A helical minibinder against a Nocardia recombinase domain protein

The surface this binder covers runs along a helix rich in alanine and threonine and spreads onto the loops beside it, mixing small nonpolar side chains with hydroxyl groups, histidines and arginines. It belongs to a Nocardia protein containing a resolvase/invertase-type recombinase catalytic domain, of which the sequence shown may be just one domain.

Target sequence: MTTFTPVLSASAPYPRAADPIPCAAEHPLPPDALVGRGPQAVVVGLIRPDLHSCRTQAIASAITPAEDHAIRTTAARHRWRVADIAHFPPEGDDTTTDPVDYLLHRVRKWRADAVMVPARTYLTDRWGRDCLEIVRTVCAVVTLSPTRLWPRTAEGAPLSAGAVL

The starting binder has 74 residues and meets this surface with its first two helices and the loop between them.

Starting sequence: SPKEKKKFLKKMIRKLKKFIKMFSKNPKLDKKEKEHIKRGLRLLKRSAEFEGASKKDMKELEKLMRQLLKAMDN

Co-folded model of the target and the binder:
């Protein structure tokens, strides 16, 4: 029987956690930037082929593999394990119509410590809302361009109180 | 996996050449389209640098990126 209930691992996000960890363009994030539940942090990626217009479809065949590769190489430099890189929309009969719901399902499936996306705008739901803070209630968020990390927010964090303002 | 990394970059360079040729005929993109492509190119260059791509391949990649960025800004 194994219990992973790290009561104190919820490093409460505070106002300085709203500032992303500073990143030099060519330097990796600090080794301890992402605290995992296990010995190695687990990440899931999200790639959004649906963001390409009809005019950019020809280059999408280069851009989406480059994004996948960048997620994998960035994770490898930090010794994070990539459990999955999801492409929205999924192939087949999947009735999922929202990219953020799709991502969160995969975060739960893999018990991911962070999501990795090419840019913050990849966390935009089907209504165009920026869901960064919603995703942060579940796991950390890493963007690649620019390279930034937003830690997971703690349950009951000032975020809900701050959102009133 | 050095062999796979080299094949990956060569494949991406071929695709960029094809796109630049097609784009030169019809160079109209809106702001969102331009930013999406520019971000993808930055990520590709960064990945190639992290993988230690040869100087020859990096020069060719940078040349293609400059060509495309210049064309997109007209």
């Amino acid at each position: 029987m194994t219990t992973f209930t790290p009561v104190l691992s919820a490093s409460a996000p505070y106002p300085r956690a709203a500032d992303p960890i500073p990143c030099a363009a060519e330097h990796p994030l600090p080794p301890d930037a992402l605290v995992g539940r296990g010995p190695q942090a687990v990440v899931v990626g999200l790639i959004r082929p649906d963001l390409h217009s009809c005019r950019t479809q020809a280059i999408a065949s280069a851009i989406t593999p480059a994004e996948d590769h960048a997620i994998r190489t960035t994770a490898a430099r930090h010794r994070w394990r990539v459990a999955d890189i999801a492409h929205f929309p999924p192939e087949g009969d999947d009735t999922t119509t929202d990219p953020v719901d799709y991502l969160l399902h995969r975060v739960r499936k893999w018990r991911a410590d962070a999501v990795m996306v090419p840019a913050r705008t990849y966390l935009t739901d089907r209504w165009g809302r920026d869901c960064l803070e919603i995703v942060r209630t579940v796991c950390a968020v890493v963007t690649l361009s620019p390279t930034r990390l937003w830690p997971r927010t703690a349950e009951g964090a000032p975020l809900s109180a701050g959102a009133v303002l | 996996s050095p062999k796979e990394k080299k094949k990956f970059l060569k494949k991406m360079i071929r695709k960029l050449k094809k796109f630049i040729k097609m784009f030169s005929k019809n160079p109209k993109l809106d702001k969102k389209e331009k930013e999406h492509i520019k971000r993808g190119l930055r990520l590709l260059k960064r990945s190639a640098e992290f993988e230690g791509a040869s100087k020859k391949d990096m020069k060719e990649l940078e040349k293609l990126m400059r060509q495309l960025l210049k064309a997109m800004d007209n």

All structures and outcomes here come from computation, with none measured by experiment. Each variant is compared with the baseline, the best design up to that point, which at first is the starting sequence.

The first variant is I37A. The binder's I37, in its second helix, packs against the target's T56, I59 and I63. The variant ranks far worse, and no reliable binding pose is predicted for it. Alanine probably leaves a cavity where the branched isoleucine fills the space between these side chains, which suggests that this contact helps seat the whole helix.

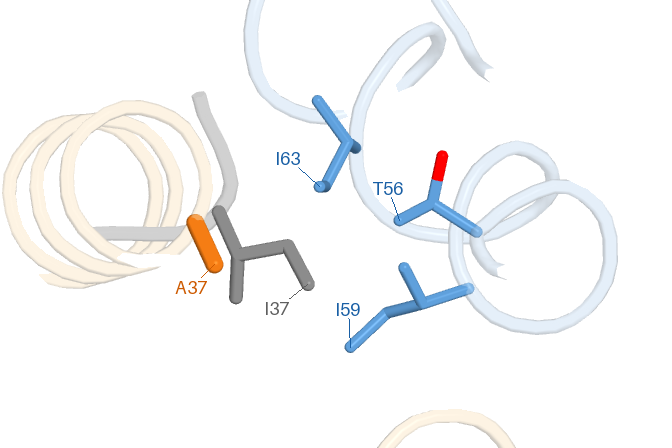
I37A placed on the baseline's pose beside target T56, I59 and I63, with the old side chain gray, the new one orange and the target's residues blue. Dashes in these pictures mark polar contacts in a single prediction; the description keeps to bonds found in a majority of the models.

F8Y adds a hydroxyl to a ring in the binder's first helix that rests on the target's P65 and H69. The ranking stays about the same. Tyrosine keeps the contact with H69 and gives up P65, while the binder's H36 trades its hydrogen bond to target Y122 for packing. Either aromatic ring seems to serve here, and the baseline keeps F8.

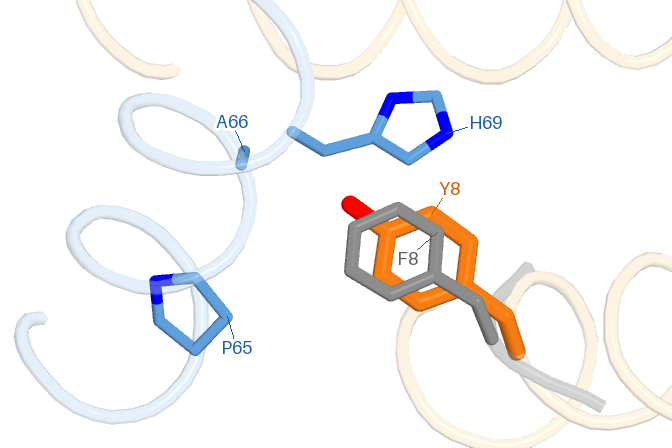
F8Y with target P65, A66 and H69.

F50I changes a residue of the second helix whose ring lies against the target's R77. This variant ranks better. Isoleucine still touches R77 and also reaches target T73, which gains packing from the binder's S47 and a hydrogen bond from its E51. The smaller side chain may let this end of the helix settle closer to the target. F50I is carried forward in the new baseline.

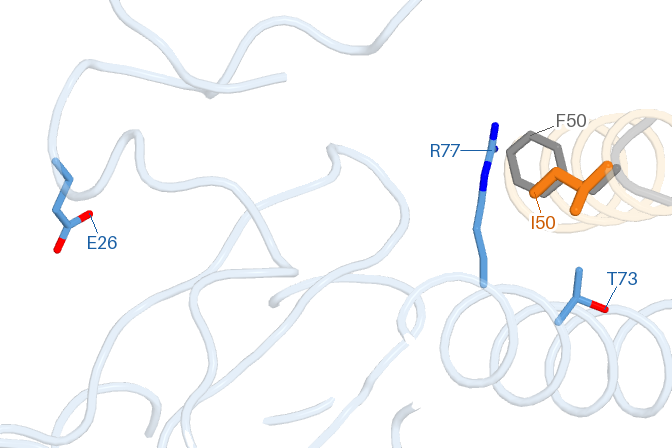
F50I with target E26, T73 and R77.

M12F and R39I are made together. The binder's M12 packs on the target's A62 and P65, and its R39 lies across P118, A119 and S145. The pair ranks far worse. F12 touches I59 and A62 but not P65, and I39 holds P118 and A119 but not S145. The binder's K15 also loses its hydrogen bond to the backbone of target S61. A rigid ring may displace the first helix, or isoleucine may be too short to span the loops, but the two effects cannot be separated.

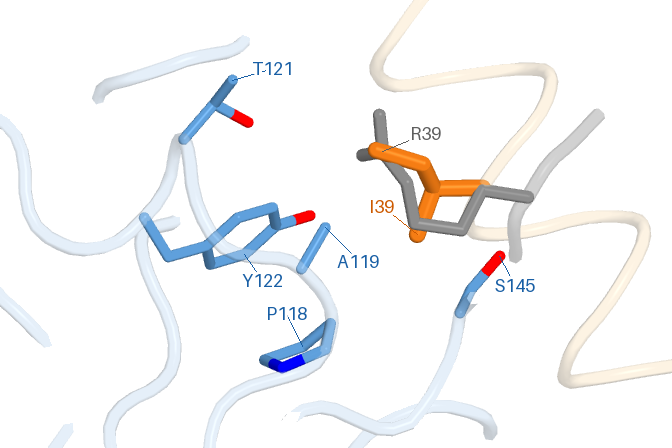
R39I with target P118, A119, T121, Y122 and S145.

Another variant combines D30E with E51R. D30, in the binder's loop, forms a salt bridge with the target's R55, and the binder's E51 both packs against and hydrogen bonds to H69 and T73. The result ranks far worse than the baseline. E30 preserves the salt bridge, whereas R51 retains only packing on H69. The charge reversal is the likelier cause, since arginine cannot accept hydrogen bonds as a carboxylate does, though neither substitution is tested alone.

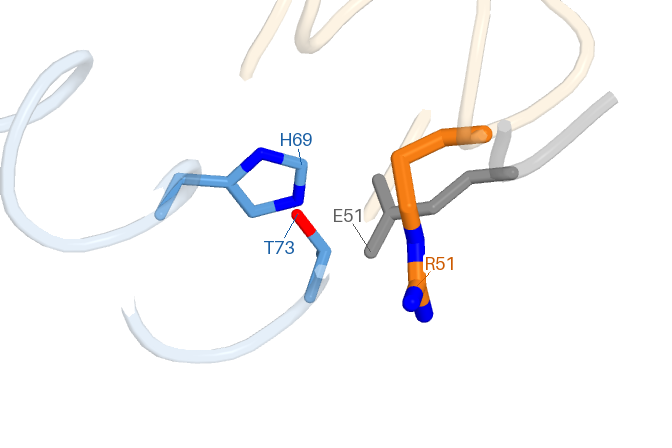
E51R with target H69 and T73.

L43R acts on the middle of the binder's second helix, where leucine sits among the target's A70, P118 and L144. It ranks far worse, and the prediction yields no dependable complex. The leucine's partners are all nonpolar, so a charged guanidinium group would probably lose its surrounding water with little to compensate.

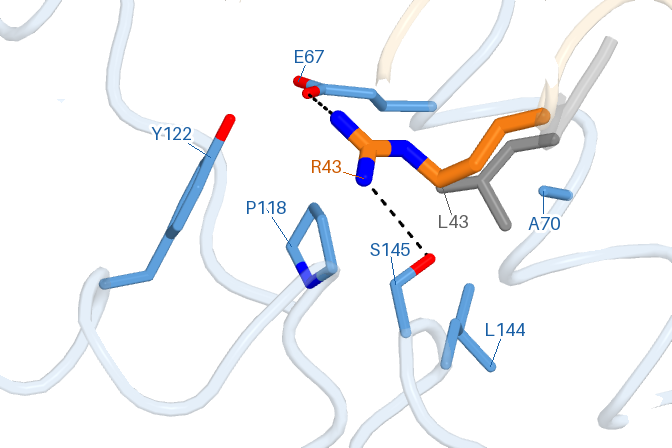
L43R with target E67, A70, P118, Y122, L144 and S145.

L29T is paired with L43V. The binder's loop residue L29 only grazes the target's R55 and T56, while L43 occupies the site formed by A70, P118 and L144. This variant also ranks far worse and has no convincing pose. Valine is shorter than leucine and less suited to a helix, so it may underfill the site. With the arginine result, this hints that both size and nonpolar character matter at position 43, although L29T could contribute by disturbing the binder's own fold.

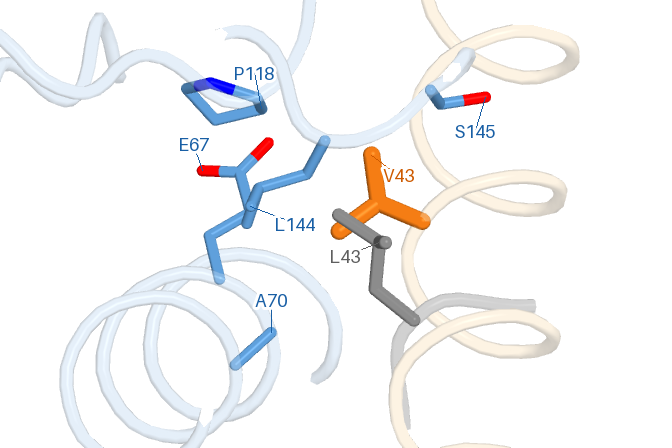
L43V with target E67, A70, P118, L144 and S145.

H36N replaces a binder histidine that packs against the target's L51 and H52 and hydrogen bonds to Y122. The variant ranks level with the baseline. Asparagine exchanges those contacts for a hydrogen bond to the backbone of target L51. Elsewhere, the binder's D30 loses its salt bridge to R55 and its L43 loses touch with A70. The histidine ring appears dispensable, but with no gain the baseline is unchanged.

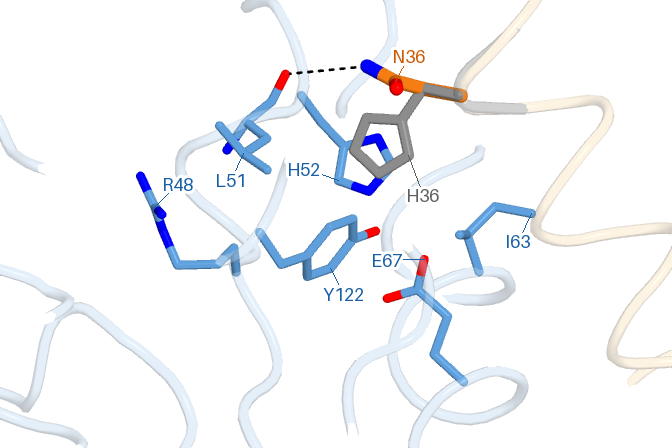
H36N with target R48, L51, H52, I63, E67 and Y122.

K28N alters a binder loop residue that hydrogen bonds to the target's R55 through its own backbone. It ranks neither better nor worse. Asparagine makes the same bond, as might be expected of an interaction that does not use the side chain, and K28 stays.

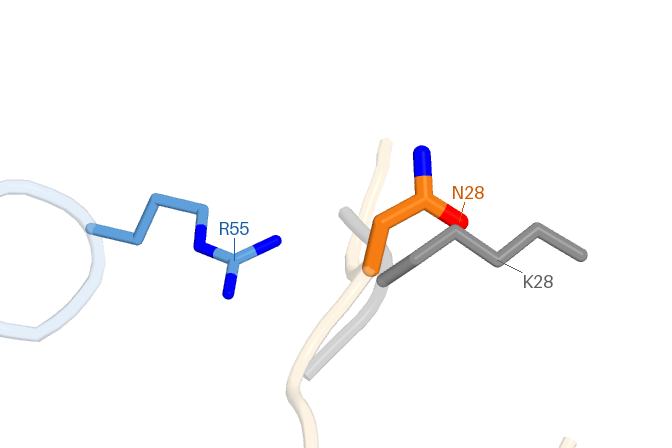
K28N with target R55.

I37Y and R42T both fall in the binder's second helix. In the baseline, I37 packs on the target's T56 and I59, and R42 hydrogen bonds to S145. Together they rank far worse, with no credible pose predicted. Tyrosine may be too large for a space that alanine seems too small to fill. Threonine is also unlikely to reach S145, so the loss cannot be assigned to position 37 alone.

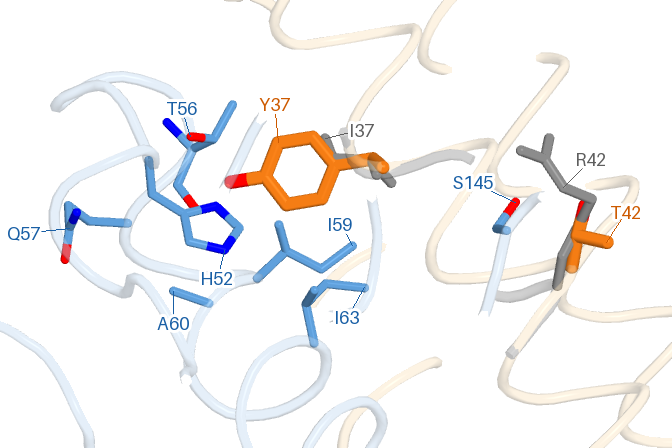
I37Y and R42T placed on the baseline's pose, with target H52, T56, Q57, I59, A60, I63 and S145.

F19Y adds a hydroxyl to the ring that the binder's first helix lays on the target's A58 and I59. The variant ranks far worse. This is despite new packing on A62 and new hydrogen bonds to S61 and the backbone of A58. Meanwhile the binder's M12 parts from target P65, and its I50 from R77. The contacts do not explain so large a fall, though the hydroxyl may be costly to bury or may tilt the binder.

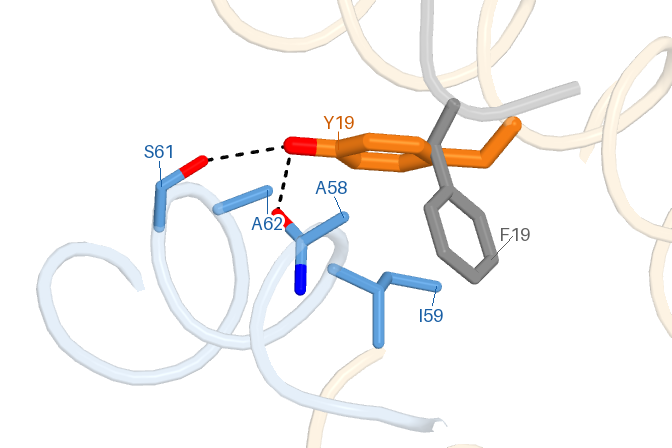
F19Y with target A58, I59, S61 and A62.

K15R keeps the positive charge of a binder lysine that packs on the target's S61 and A62 and hydrogen bonds to the S61 backbone. It ranks worse. Arginine retains the bond and the contact with A62 but no longer packs on S61, and the binder's M12 loses P65. Its broad, flat tip may lie less neatly along the target helix than the slender lysine does.

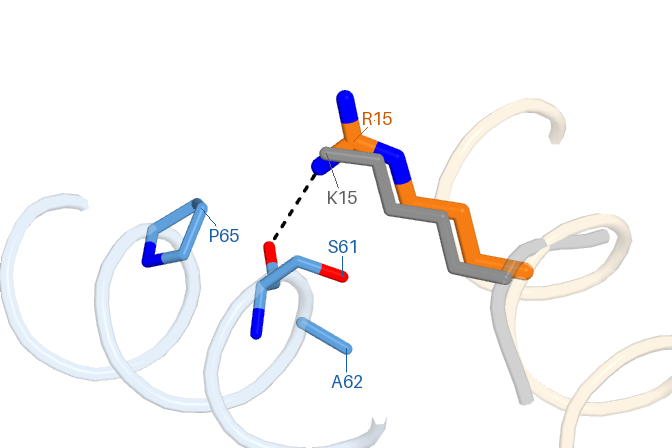
K15R with target S61, A62 and P65.

K28R comes with R39H. The binder's K28 makes its backbone hydrogen bond to the target's R55, and R39 covers P118, A119 and S145. The combination ranks far worse. R28 keeps the backbone bond, and H39 gains hydrogen bonds to S145 but loses P118. The binder also gives up packing from E33 to target S53 and from S47 to T73, along with the D30 salt bridge. Because position 28 tolerates asparagine, suspicion falls on the loss of the long arginine at 39, although this is not isolated.

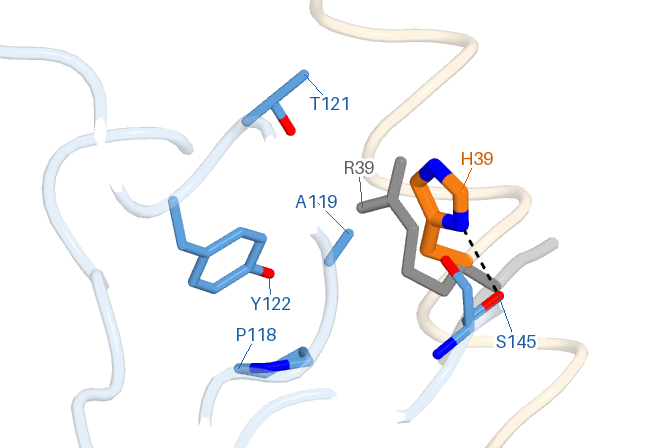
R39H with target P118, A119, T121, Y122 and S145.

F19L and R46M change one residue in each contacting helix. The binder's F19 rests on the target's A58 and I59, and its R46 hydrogen bonds to T147 and the backbone of L144. This pair ranks better. L19 keeps both partners of the ring, while M46 only brushes A70, T74, L144 and T147. The binder's F23 now reaches target I59 and its L43 reaches E67, though contacts with P65, A66 and Y122 are lost elsewhere. Leucine may allow a closer fit, and methionine may avoid the cost of partly burying a charge, but neither can be credited separately. Both join F50I in the baseline.

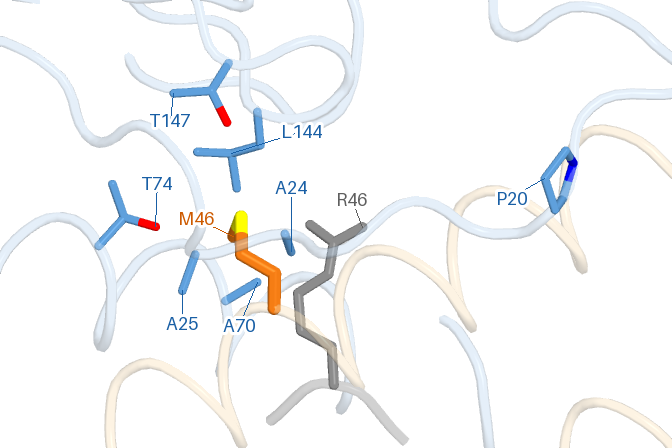
R46M with target P20, A24, A25, A70, T74, L144 and T147.

H36D places an acid where the binder's histidine now packs only on the target's H52. The ranking is essentially unchanged. Aspartate packs on H52 and hydrogen bonds to it, and the binder's K32 gains a bond to the backbone of target L51. As with asparagine, a small polar residue seems an even exchange, and H36 is retained.

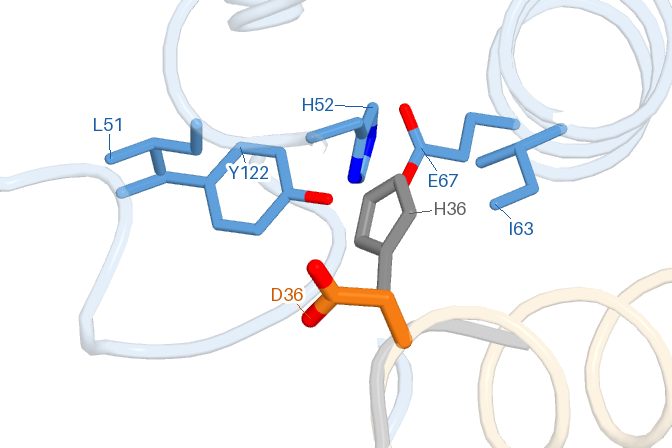
H36D with target L51, H52, I63, E67 and Y122.

N26D changes a binder loop residue with no persistent contact to the target. The variant ranks about the same as the baseline. Aspartate finds no lasting partner either, which probably explains why the added charge matters so little, and it is not adopted.

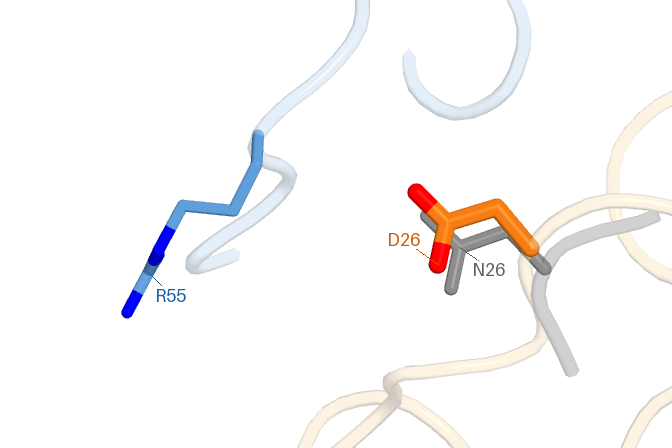
N26D with target R55.

The best design overall carries F19L, R46M and F50I. It ranks far better than the starting design, and its interface is predicted with confidence.

Final sequence: SPKEKKKFLKKMIRKLKKLIKMFSKNPKLDKKEKEHIKRGLRLLKMSAEIEGASKKDMKELEKLMRQLLKAMDN

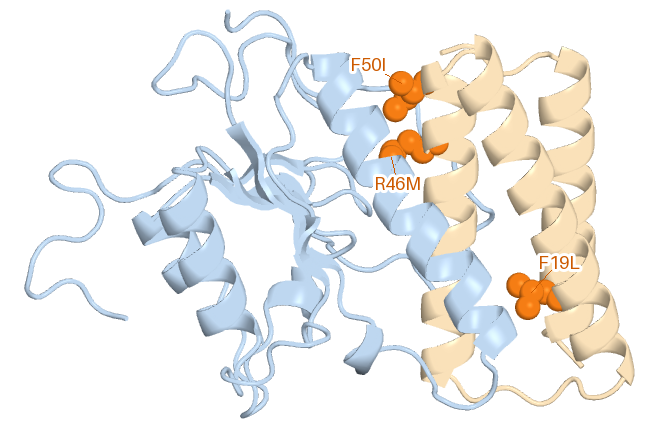
The whole final complex, with the target pale blue, the binder pale orange and the side chains that differ from the start as orange spheres.

Against this target, the predictions favor medium-sized aliphatic side chains at the core of the interface: the binder's I37 on target I59, its L43 among A70, P118 and L144, and its I50 on T73 and R77. Leucine at binder position 19, over A58 and I59, and methionine at 46 are favored as a pair. Around this core, the predictions prefer the binder's K15 to arginine beside target S61. Less certainly, since these positions change only in pairs, they support keeping its M12 on A62, R39 across P118 and A119, R42 at S145 and E51 at H69 and T73. Binder positions 8, 26, 28 and 36 tolerate the single substitutions tried there.

The predictions argue against shrinking binder position 37, charging 43 or putting tyrosine at 19, and more tentatively against a large ring at 37 or valine at 43. On this surface they appear to reward a close nonpolar fit more dependably than an added hydrogen bond.